# Substitutions in a minibinder against Immunity protein 53

The target is Immunity protein 53 from Bradyrhizobium, or possibly one domain of it.

Target sequence: MGYADADPPYKLQDVGDVLERLERWYAAQCNGDWEHTYGITIETLDNPGWNFKVELRDTYLSGRTFEEVAEPQSSDHRKFFHCRVKDDVFAGACPPDRLGEVISIFLRGAETRSAEQIEKLAR

Starting binder sequence: QSIAERAEEQLEQIKALREKATGKKRELLQLLENVRAQALARGASDSYLSKLVKLMDEMKKKYKGMGEADIKKFAKEFMKIYKSQ

Predicted starting complex, target first:
Amino acid sequence: MGYADADPPYKLQDVGDVLERLERWYAAQCNGDWEHTYGITIETLDNPGWNFKVELRDTYLSGRTFEEVAEPQSSDHRKFFHCRVKDDVFAGACPPDRLGEVISIFLRGAETRSAEQIEKLAR
Amino acid sequence: QSIAERAEEQLEQIKALREKATGKKRELLQLLENVRAQALARGASDSYLSKLVKLMDEMKKKYKGMGEADIKKFAKEFMKIYKSQ
């Protein structure tokens, strides 16, 4: 990313867009059943940082492979970044200023699965 | 009424139909619901939203008689729209 000499790295628009996109994704999964058993968790970590989890069971994403995103481990516990799906849960962990990026990775993965399913129906 | 407002109203209609649908019809409606919801959230162009609205309008006209061939045809059109964003 080459933002060093221009505007701030990201405008609030990117964060706001991501939040509304997550809200609408969540609302689209609510069917009177899923939201009473499963959901989304956002919590802080002692690193410091964020943990972001989405339970995929009983959604169109259940059983799907997401590309794992991981930055190399560092002895500096403040420099971690990892997203993956395990046991039908999307889980991301990140430093304090990267939660929007984790959410964006989830939403992009969900869009990729949507594109694959549309193509399958079109065959 | 703006295209975004029409798209928003249609989202509720898509959800209602999806709740009663089964099989491939339900799968198609779920995908339309999710793609529409994301397009609205990111402020997609009027041109893109208009294409999504028109697709759903066409689907509603054939809804009761919609068979597998119709689902495939609508999915092909949906994919073209999706790739055009």
């Amino acid at each position: 990313m080459g933002y060093a000499d221009a505007d701030p790295p990201y405008k609030l628009q990117d964060v706001g867009d991501v939040l509304e996109r997550l809200e609408r994704w969540y609302a689209a999964q609510c069917n009177g059943d899923w939201e009473h058993t499963y959901g989304i968790t956002i919590e802080t970590l002692d690193n410091p940082g964020w943990n972001f989890k989405v339970e995929l069971r009983d959604t169109y994403l259940s059983g799907r492979t997401f590309e794992e995103v991981a930055e190399p481990q560092s002895s500096d516990h403040r420099k971690f970044f990892h997203c993956r799906v395990k046991d039908d849960v999307f889980a991301g962990a990140c430093p304090p200023d990267r939660l929007g990026e984790v959410i964006s990775i989830f939403l992009r993965g969900a869009e990729t699965r949507s594109a694959e399913q549309i193509e399958k129906l079109a065959r | 009424q703006s295209i975004a407002e029409r798209a928003e109203e249609q989202l509720e209609q898509i959800k209602a139909l999806r709740e009663k649908a089964t099989g491939k019809k339900r799968e198609l409606l779920q995908l339309l619901e999710n793609v529409r919801a994301q397009a609205l959230a990111r402020g997609a162009s009027d041109s893109y939203l208009s294409k999504l609205v028109k697709l759903m309008d066409e689907m509603k006209k054939k809804y009761k008689g919609m068979g597998e061939a119709d689902i495939k045809k609508f999915a092909k059109e949906f994919m073209k729209i999706y790739k055009s964003q």

All structures and effects on binding here are a model's predictions, plausible but unmeasured.

## Mutant 1: K15W

Problem: What does K15W, in the binder's first helix, do to the starting design?

Solution: The mutant underperforms in silico. Lysine hydrogen-bonds to the backbone of target A27 and C30, whereas tryptophan only grazes A27. A flexible amine probably reaches these backbone groups more easily than a bulky ring.

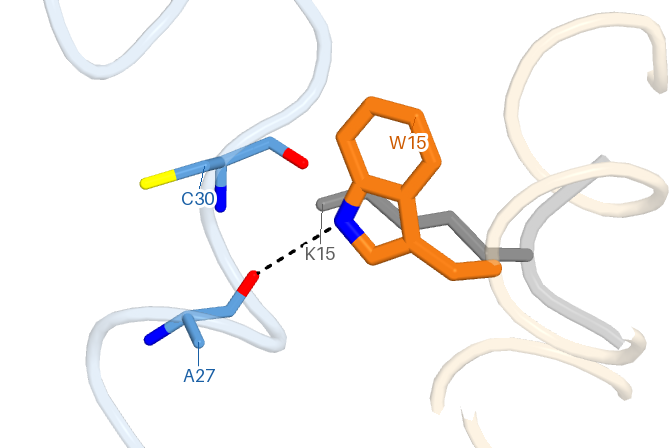
K15W beside target A27 and C30, with the old side chain gray, the new one orange and target residues blue. Dashes in these pictures mark polar contacts in a single prediction; a bond that most other predictions lack is treated as absent in the text.

## Mutant 2: K15Q, L31P, Q38R

Problem: How does the starting design respond to K15Q in helix 1 with L31P and Q38R in helix 2?

Solution: The combination is predicted to be strongly deleterious. The pose shifts, binder Q15 lacks the lysine's backbone bonds, and position 38 trades hydrogen bonds with target R21 for a salt bridge to target D7. Proline keeps the leucine's contacts but may strain the helix. No single substitution can be blamed.

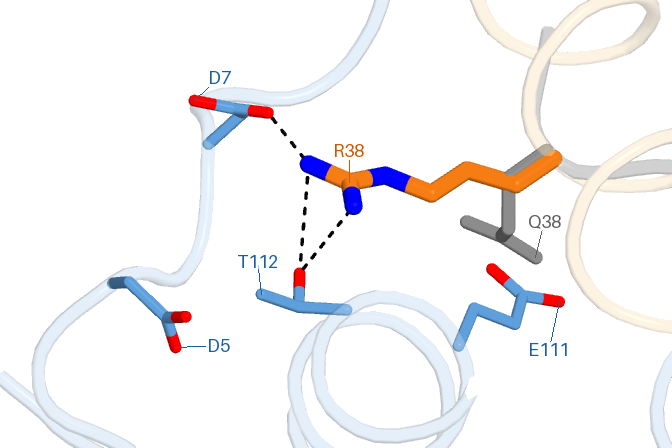
Q38R near target D7 and E111, with the old binder laid onto the new pose.

## Mutant 3: E8K, K72Y, F78H

Problem: What follows from E8K in helix 1 plus K72Y and F78H in helix 4?

Solution: This mutant greatly underperforms the starting design in silico and cannot be placed reliably on the target. Originally, binder E8 pairs with target R24, binder K72 rests on target A122 and R123, and binder F78 meets target I118. Charge reversal and poorer hydrophobic packing may both contribute.

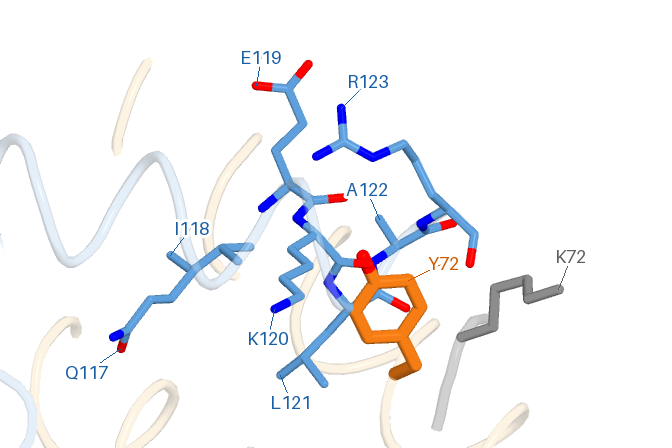
K72Y laid onto the earlier pose, near target A122 and R123.

## Mutant 4: Q85E

Problem: Does Q85E, at the binder's C-terminus, make a difference?

Solution: It is predicted to be deleterious, so the starting design stays. Glutamine brushes target E111, while glutamate has no lasting contact. Repulsion between the acids is possible, but so marginal a contact explains little.

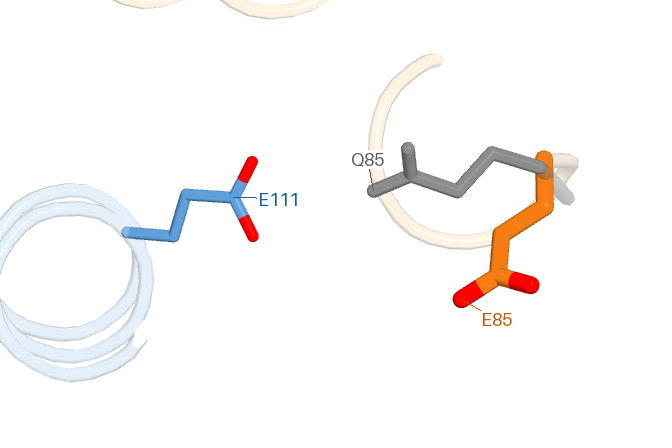
Q85E beside target E111.

## Mutant 5: A41E

Problem: How does A41E in helix 2 compare with the starting design?

Solution: It underperforms by a wide margin in silico. Alanine fits against target E20, R21 and R24. Glutamate brings negative charge close to target D17 and E20, and binder Q38 loses its packing and backbone bond with target R21. Both charge and size probably suit this spot poorly.

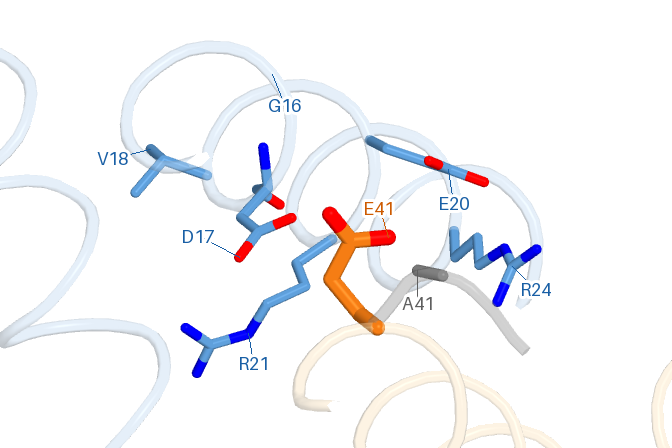
A41E among target D17, E20, R21 and R24.

## Mutant 6: E8M

Problem: What is the effect of E8M alone, in helix 1?

Solution: Relative to the starting design, it is predicted to be deleterious. Methionine still lies against target R24 but cannot form the salt bridge. Although binder Q30 gains a bond to the backbone of target A28, the charge pair appears to matter more.

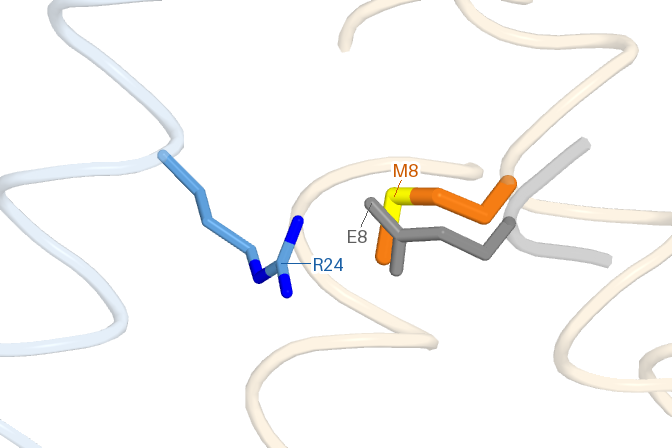
E8M beside target R24.

## Mutant 7: N34I, Q38E, A75W

Problem: How do N34I and Q38E in helix 2 fare alongside A75W in helix 4?

Solution: In silico, the mutant severely underperforms the starting design. It adopts a different pose, in which binder I34 lacks the hydrogen bond to target Q29 and binder E38 leaves target R21 to pair with target R64. Tryptophan keeps the alanine's partners, target L121 and A122. The individual effects cannot be separated.

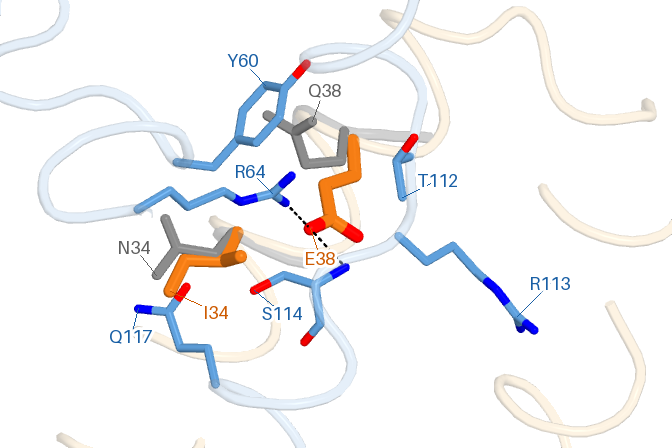
Q38E and N34I near target Y60, R64 and S114, with the old binder laid onto the new pose.

## Mutant 8: Q38Y, L40V, K72W

Problem: What happens with Q38Y and L40V in helix 2 and K72W in helix 4?

Solution: The set is predicted to be highly deleterious, and no dependable pose emerges. In the starting design, these positions respectively meet target R21, R24 and the terminal A122 and R123. The larger rings may be hard to accommodate, but the cause is unresolved.

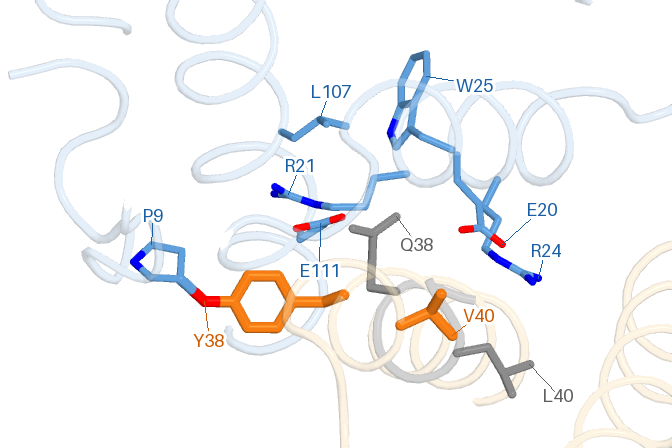
Q38Y and L40V near target R21, R24 and W25.

## Mutant 9: E27F, L28K, A75Q

Problem: How does the design take E27F and L28K in helix 2 with A75Q in helix 4?

Solution: It underperforms the starting design heavily in silico, and its placement is uncertain. All three original residues touch target L121. Lysine and glutamine plausibly make poor neighbors for that hydrophobic side chain, though neither is tested alone.

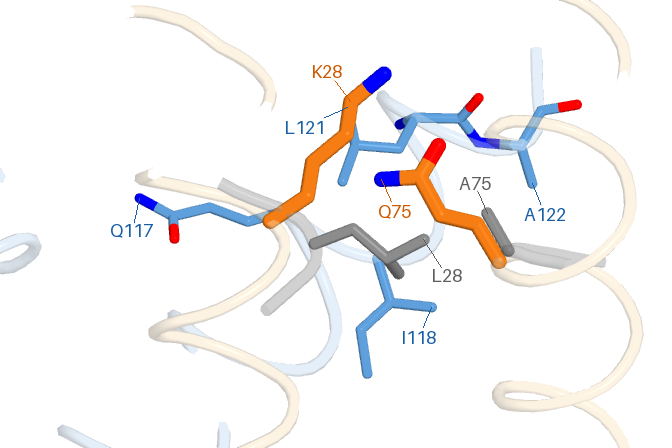
A75Q and L28K laid onto the earlier pose, near target L121 and A122.

## Mutant 10: E27M

Problem: What does E27M in helix 2 do by itself?

Solution: It outperforms the starting design in silico and becomes the best design so far. Methionine keeps the contact with target L121 and also reaches target Y60. A flexible nonpolar chain likely suits these hydrophobic neighbors better than a carboxylate.

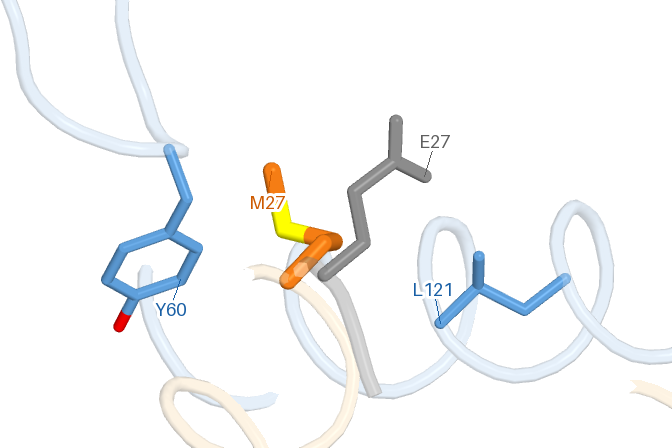
E27M with target Y60 and L121.

## Mutant 11: Q30V, Q38D, K72S

Problem: With E27M retained, what comes of Q30V and Q38D in helix 2 plus K72S in helix 4?

Solution: Together they are predicted to be strongly deleterious. Binder position 30 loses its packing against target Y60. The aspartate pairs with target R21 but sits near target E111, which may repel it, while the serine bonds to the backbone of target A122. Binder E8 also loses its salt bridge and K15 its backbone bonds, so the cost may be shared.

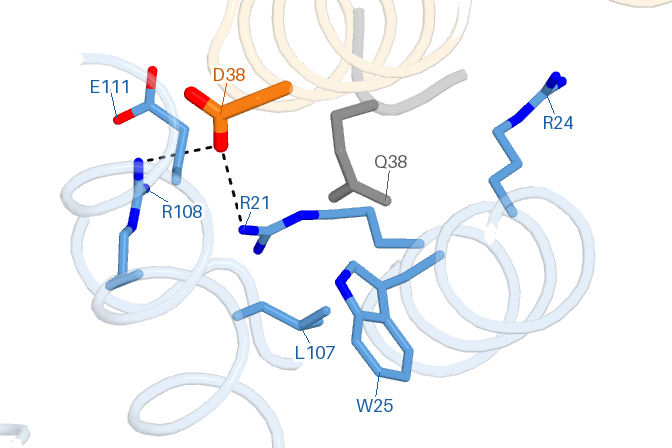
Q38D near target R21, W25 and E111.

## Mutant 12: K24N, E33L, Q38M

Problem: How do K24N, E33L and Q38M, all in helix 2, affect the E27M design?

Solution: They are predicted to be beneficial, and all are carried forward. Binder N24 and L33 still touch target L121 and A28, respectively. Binder M38 replaces hydrogen bonding with packing along target R21, R24 and W25. Binder Q30 and N34 gain hydrogen bonds as K15 loses its own. Methionine may suit the arginine stems and tryptophan ring, but the credit belongs to the group.

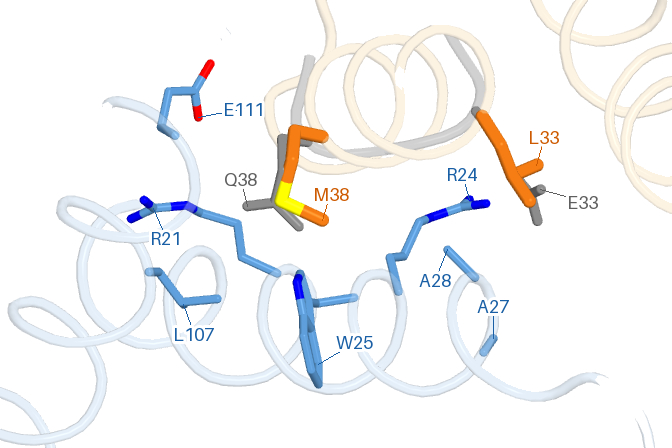
Q38M and E33L near target R21, R24, W25 and A28.

## Mutant 13: K83L

Problem: Does K83L in helix 4 change the best design so far?

Solution: It is predicted to be neutral and is not kept. Neither side chain makes a persistent target contact, which probably explains the indifference, although binder K72 gains a bond to the backbone of target R123.

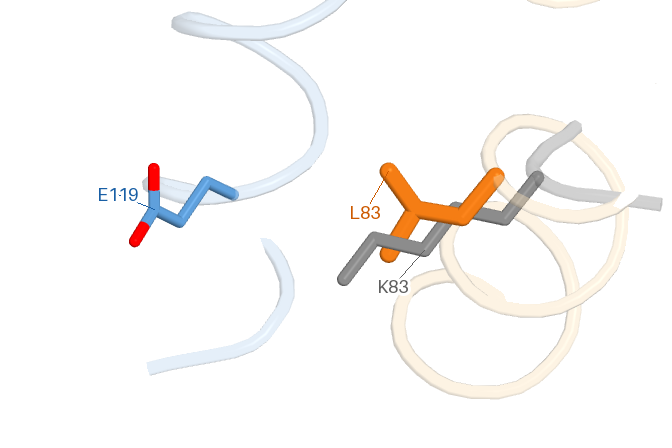
K83L with target E119.

## Mutant 14: L28I

Problem: What results from L28I in helix 2?

Solution: The mutant underperforms the best design so far in silico. Both isomers touch target L121, but contacts elsewhere rearrange: binder L33 loses target A28 and binder N34 loses target Y60, while binder L32 gains target I118. Branching nearer the backbone may alter how the helix sits.

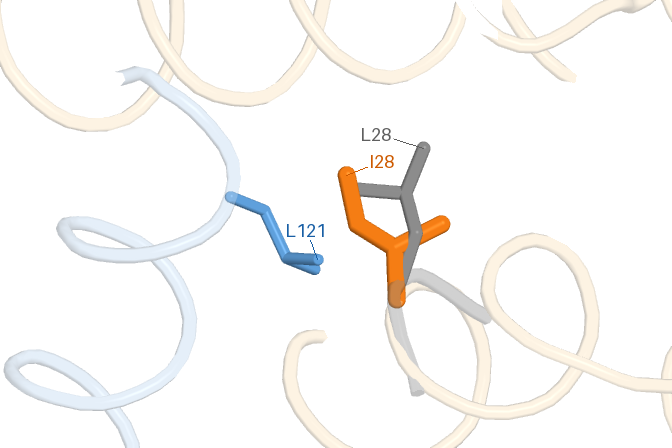
L28I beside target L121.

## Mutant 15: L31P

Problem: How does L31P in helix 2 fare on its own?

Solution: It is predicted to be deleterious and is dropped. Proline still meets target S114, Q117 and I118 but not Y60, and binder N24 and M27 lose target L121. Lacking a backbone amide hydrogen, proline probably distorts this stretch of helix.

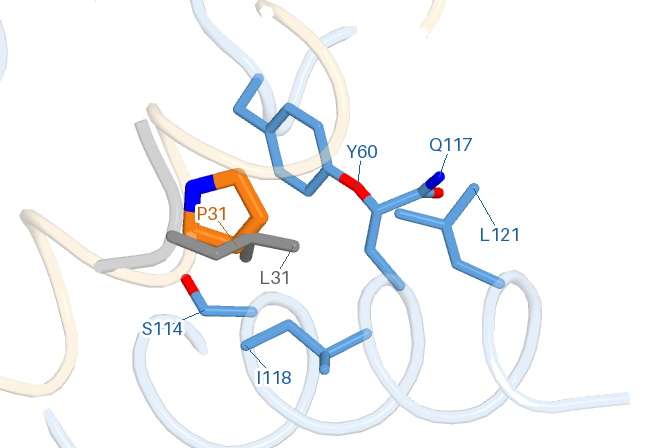
L31P near target Y60, S114, Q117 and I118.

## Mutant 16: L31Y, K72W, Y82H

Problem: What if L31Y in helix 2 joins K72W and Y82H in helix 4?

Solution: The mutant greatly underperforms the best design so far in silico, with no trustworthy pose. Beforehand, binder L31 nestles among target Y60, S114, Q117 and I118, binder K72 meets the target's C-terminus, and binder Y82 hydrogen-bonds to target E111. Crowding is plausible but cannot be pinned on one substitution.

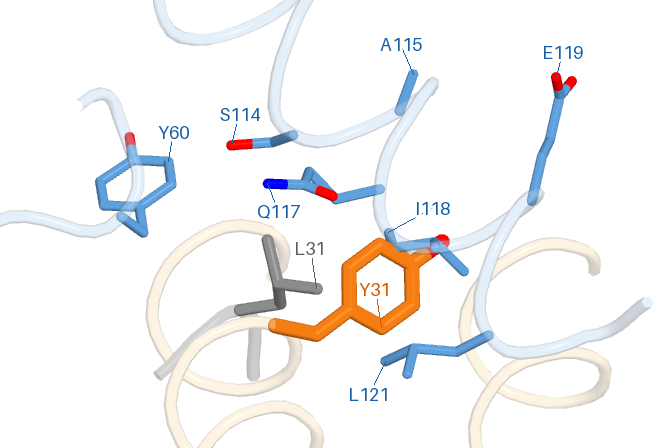
L31Y laid onto the earlier pose, near target Y60, S114, Q117 and I118.

## Mutant 17: L11E

Problem: What is the effect of L11E in helix 1?

Solution: It outperforms the best design so far in silico and is retained. Leucine only skims target R24 and glutamate has no stable partner, so direct contacts do not explain the gain. The effect may be indirect: binder K15 and N34 gain hydrogen bonds to target A27 and S114, respectively, and binder M38 reaches target E111, though some packing on target Y60 and A28 is lost.

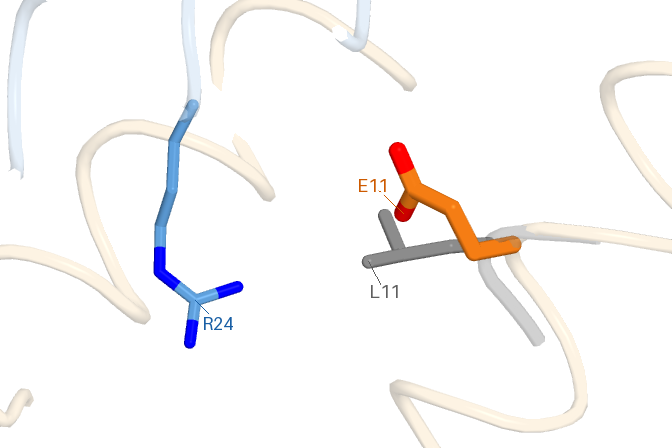
L11E near target R24.

## Mutant 18: F78L

Problem: With L11E in place, how does F78L in helix 4 compare?

Solution: The substitution is predicted to be neutral, and phenylalanine stays. Either residue lies against target I118, suggesting that a nonpolar side chain suffices here without an aromatic ring.

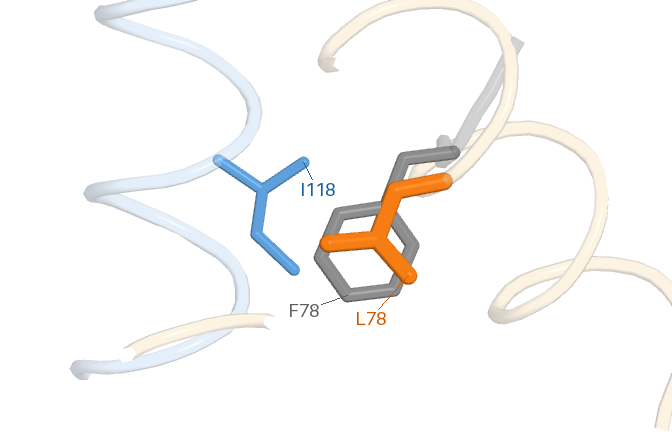
F78L beside target I118.

## Mutant 19: L28E

Problem: What does L28E in helix 2 do to the best design so far?

Solution: It is predicted to be severely deleterious. Glutamate still touches target L121, but binder N24 and M27 lose that residue, and M27 also loses target Y60. A charge in this hydrophobic cluster probably unsettles the surrounding packing.

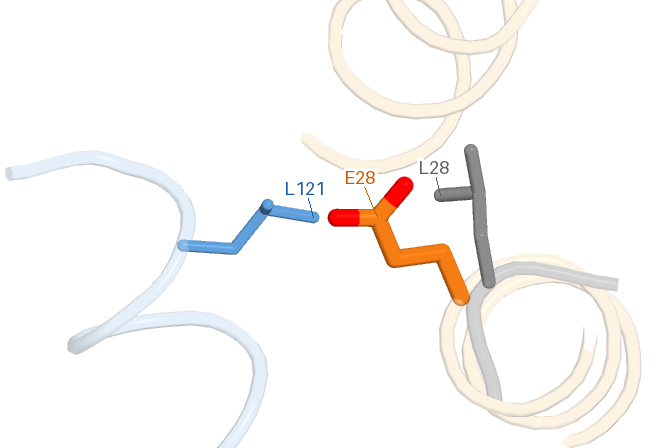
L28E beside target L121.

## The final design: L11E, K24N, E27M, E33L, Q38M

The best design overall is mutant 17, which far outperforms the starting design in silico and has a confidently predicted interface.

Final binder sequence: QSIAERAEEQEEQIKALREKATGNKRMLLQLLLNVRAMALARGASDSYLSKLVKLMDEMKKKYKGMGEADIKKFAKEFMKIYKSQ

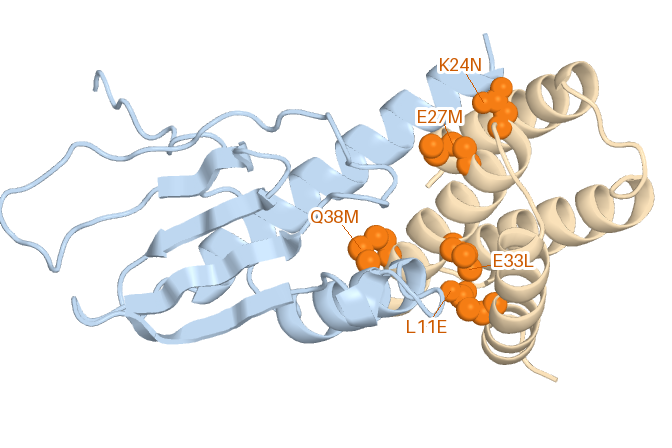
The final complex, with the target pale blue, the binder pale orange and side chains that differ from the start as orange spheres.

## What this target wants from a binder

The predictions favor nonpolar packing from binder helices 2 and 4 against target Y60, I118 and L121. On the binder, that means methionine at 27, leucine at 28 and 31, and phenylalanine or leucine at 78. Against target E20 to W25, they favor a small alanine at binder position 41 and methionine at 38, the latter supported only together with K24N and E33L.

Polar contacts complete the modelled interface: binder E8 pairs with target R24, binder K15 bonds to the backbone of target A27, and binder N34 bonds to target Q29 and S114. Glutamate is also favored over leucine at binder position 11, despite having no steady partner.

The predictions argue against glutamate or isoleucine at binder position 28, proline at 31, glutamate at 41 or 85, tryptophan at 15 and removing the acid at 8. Aromatic residues at 31, 38, 72 and 75 also warrant caution, though they appear only in combinations.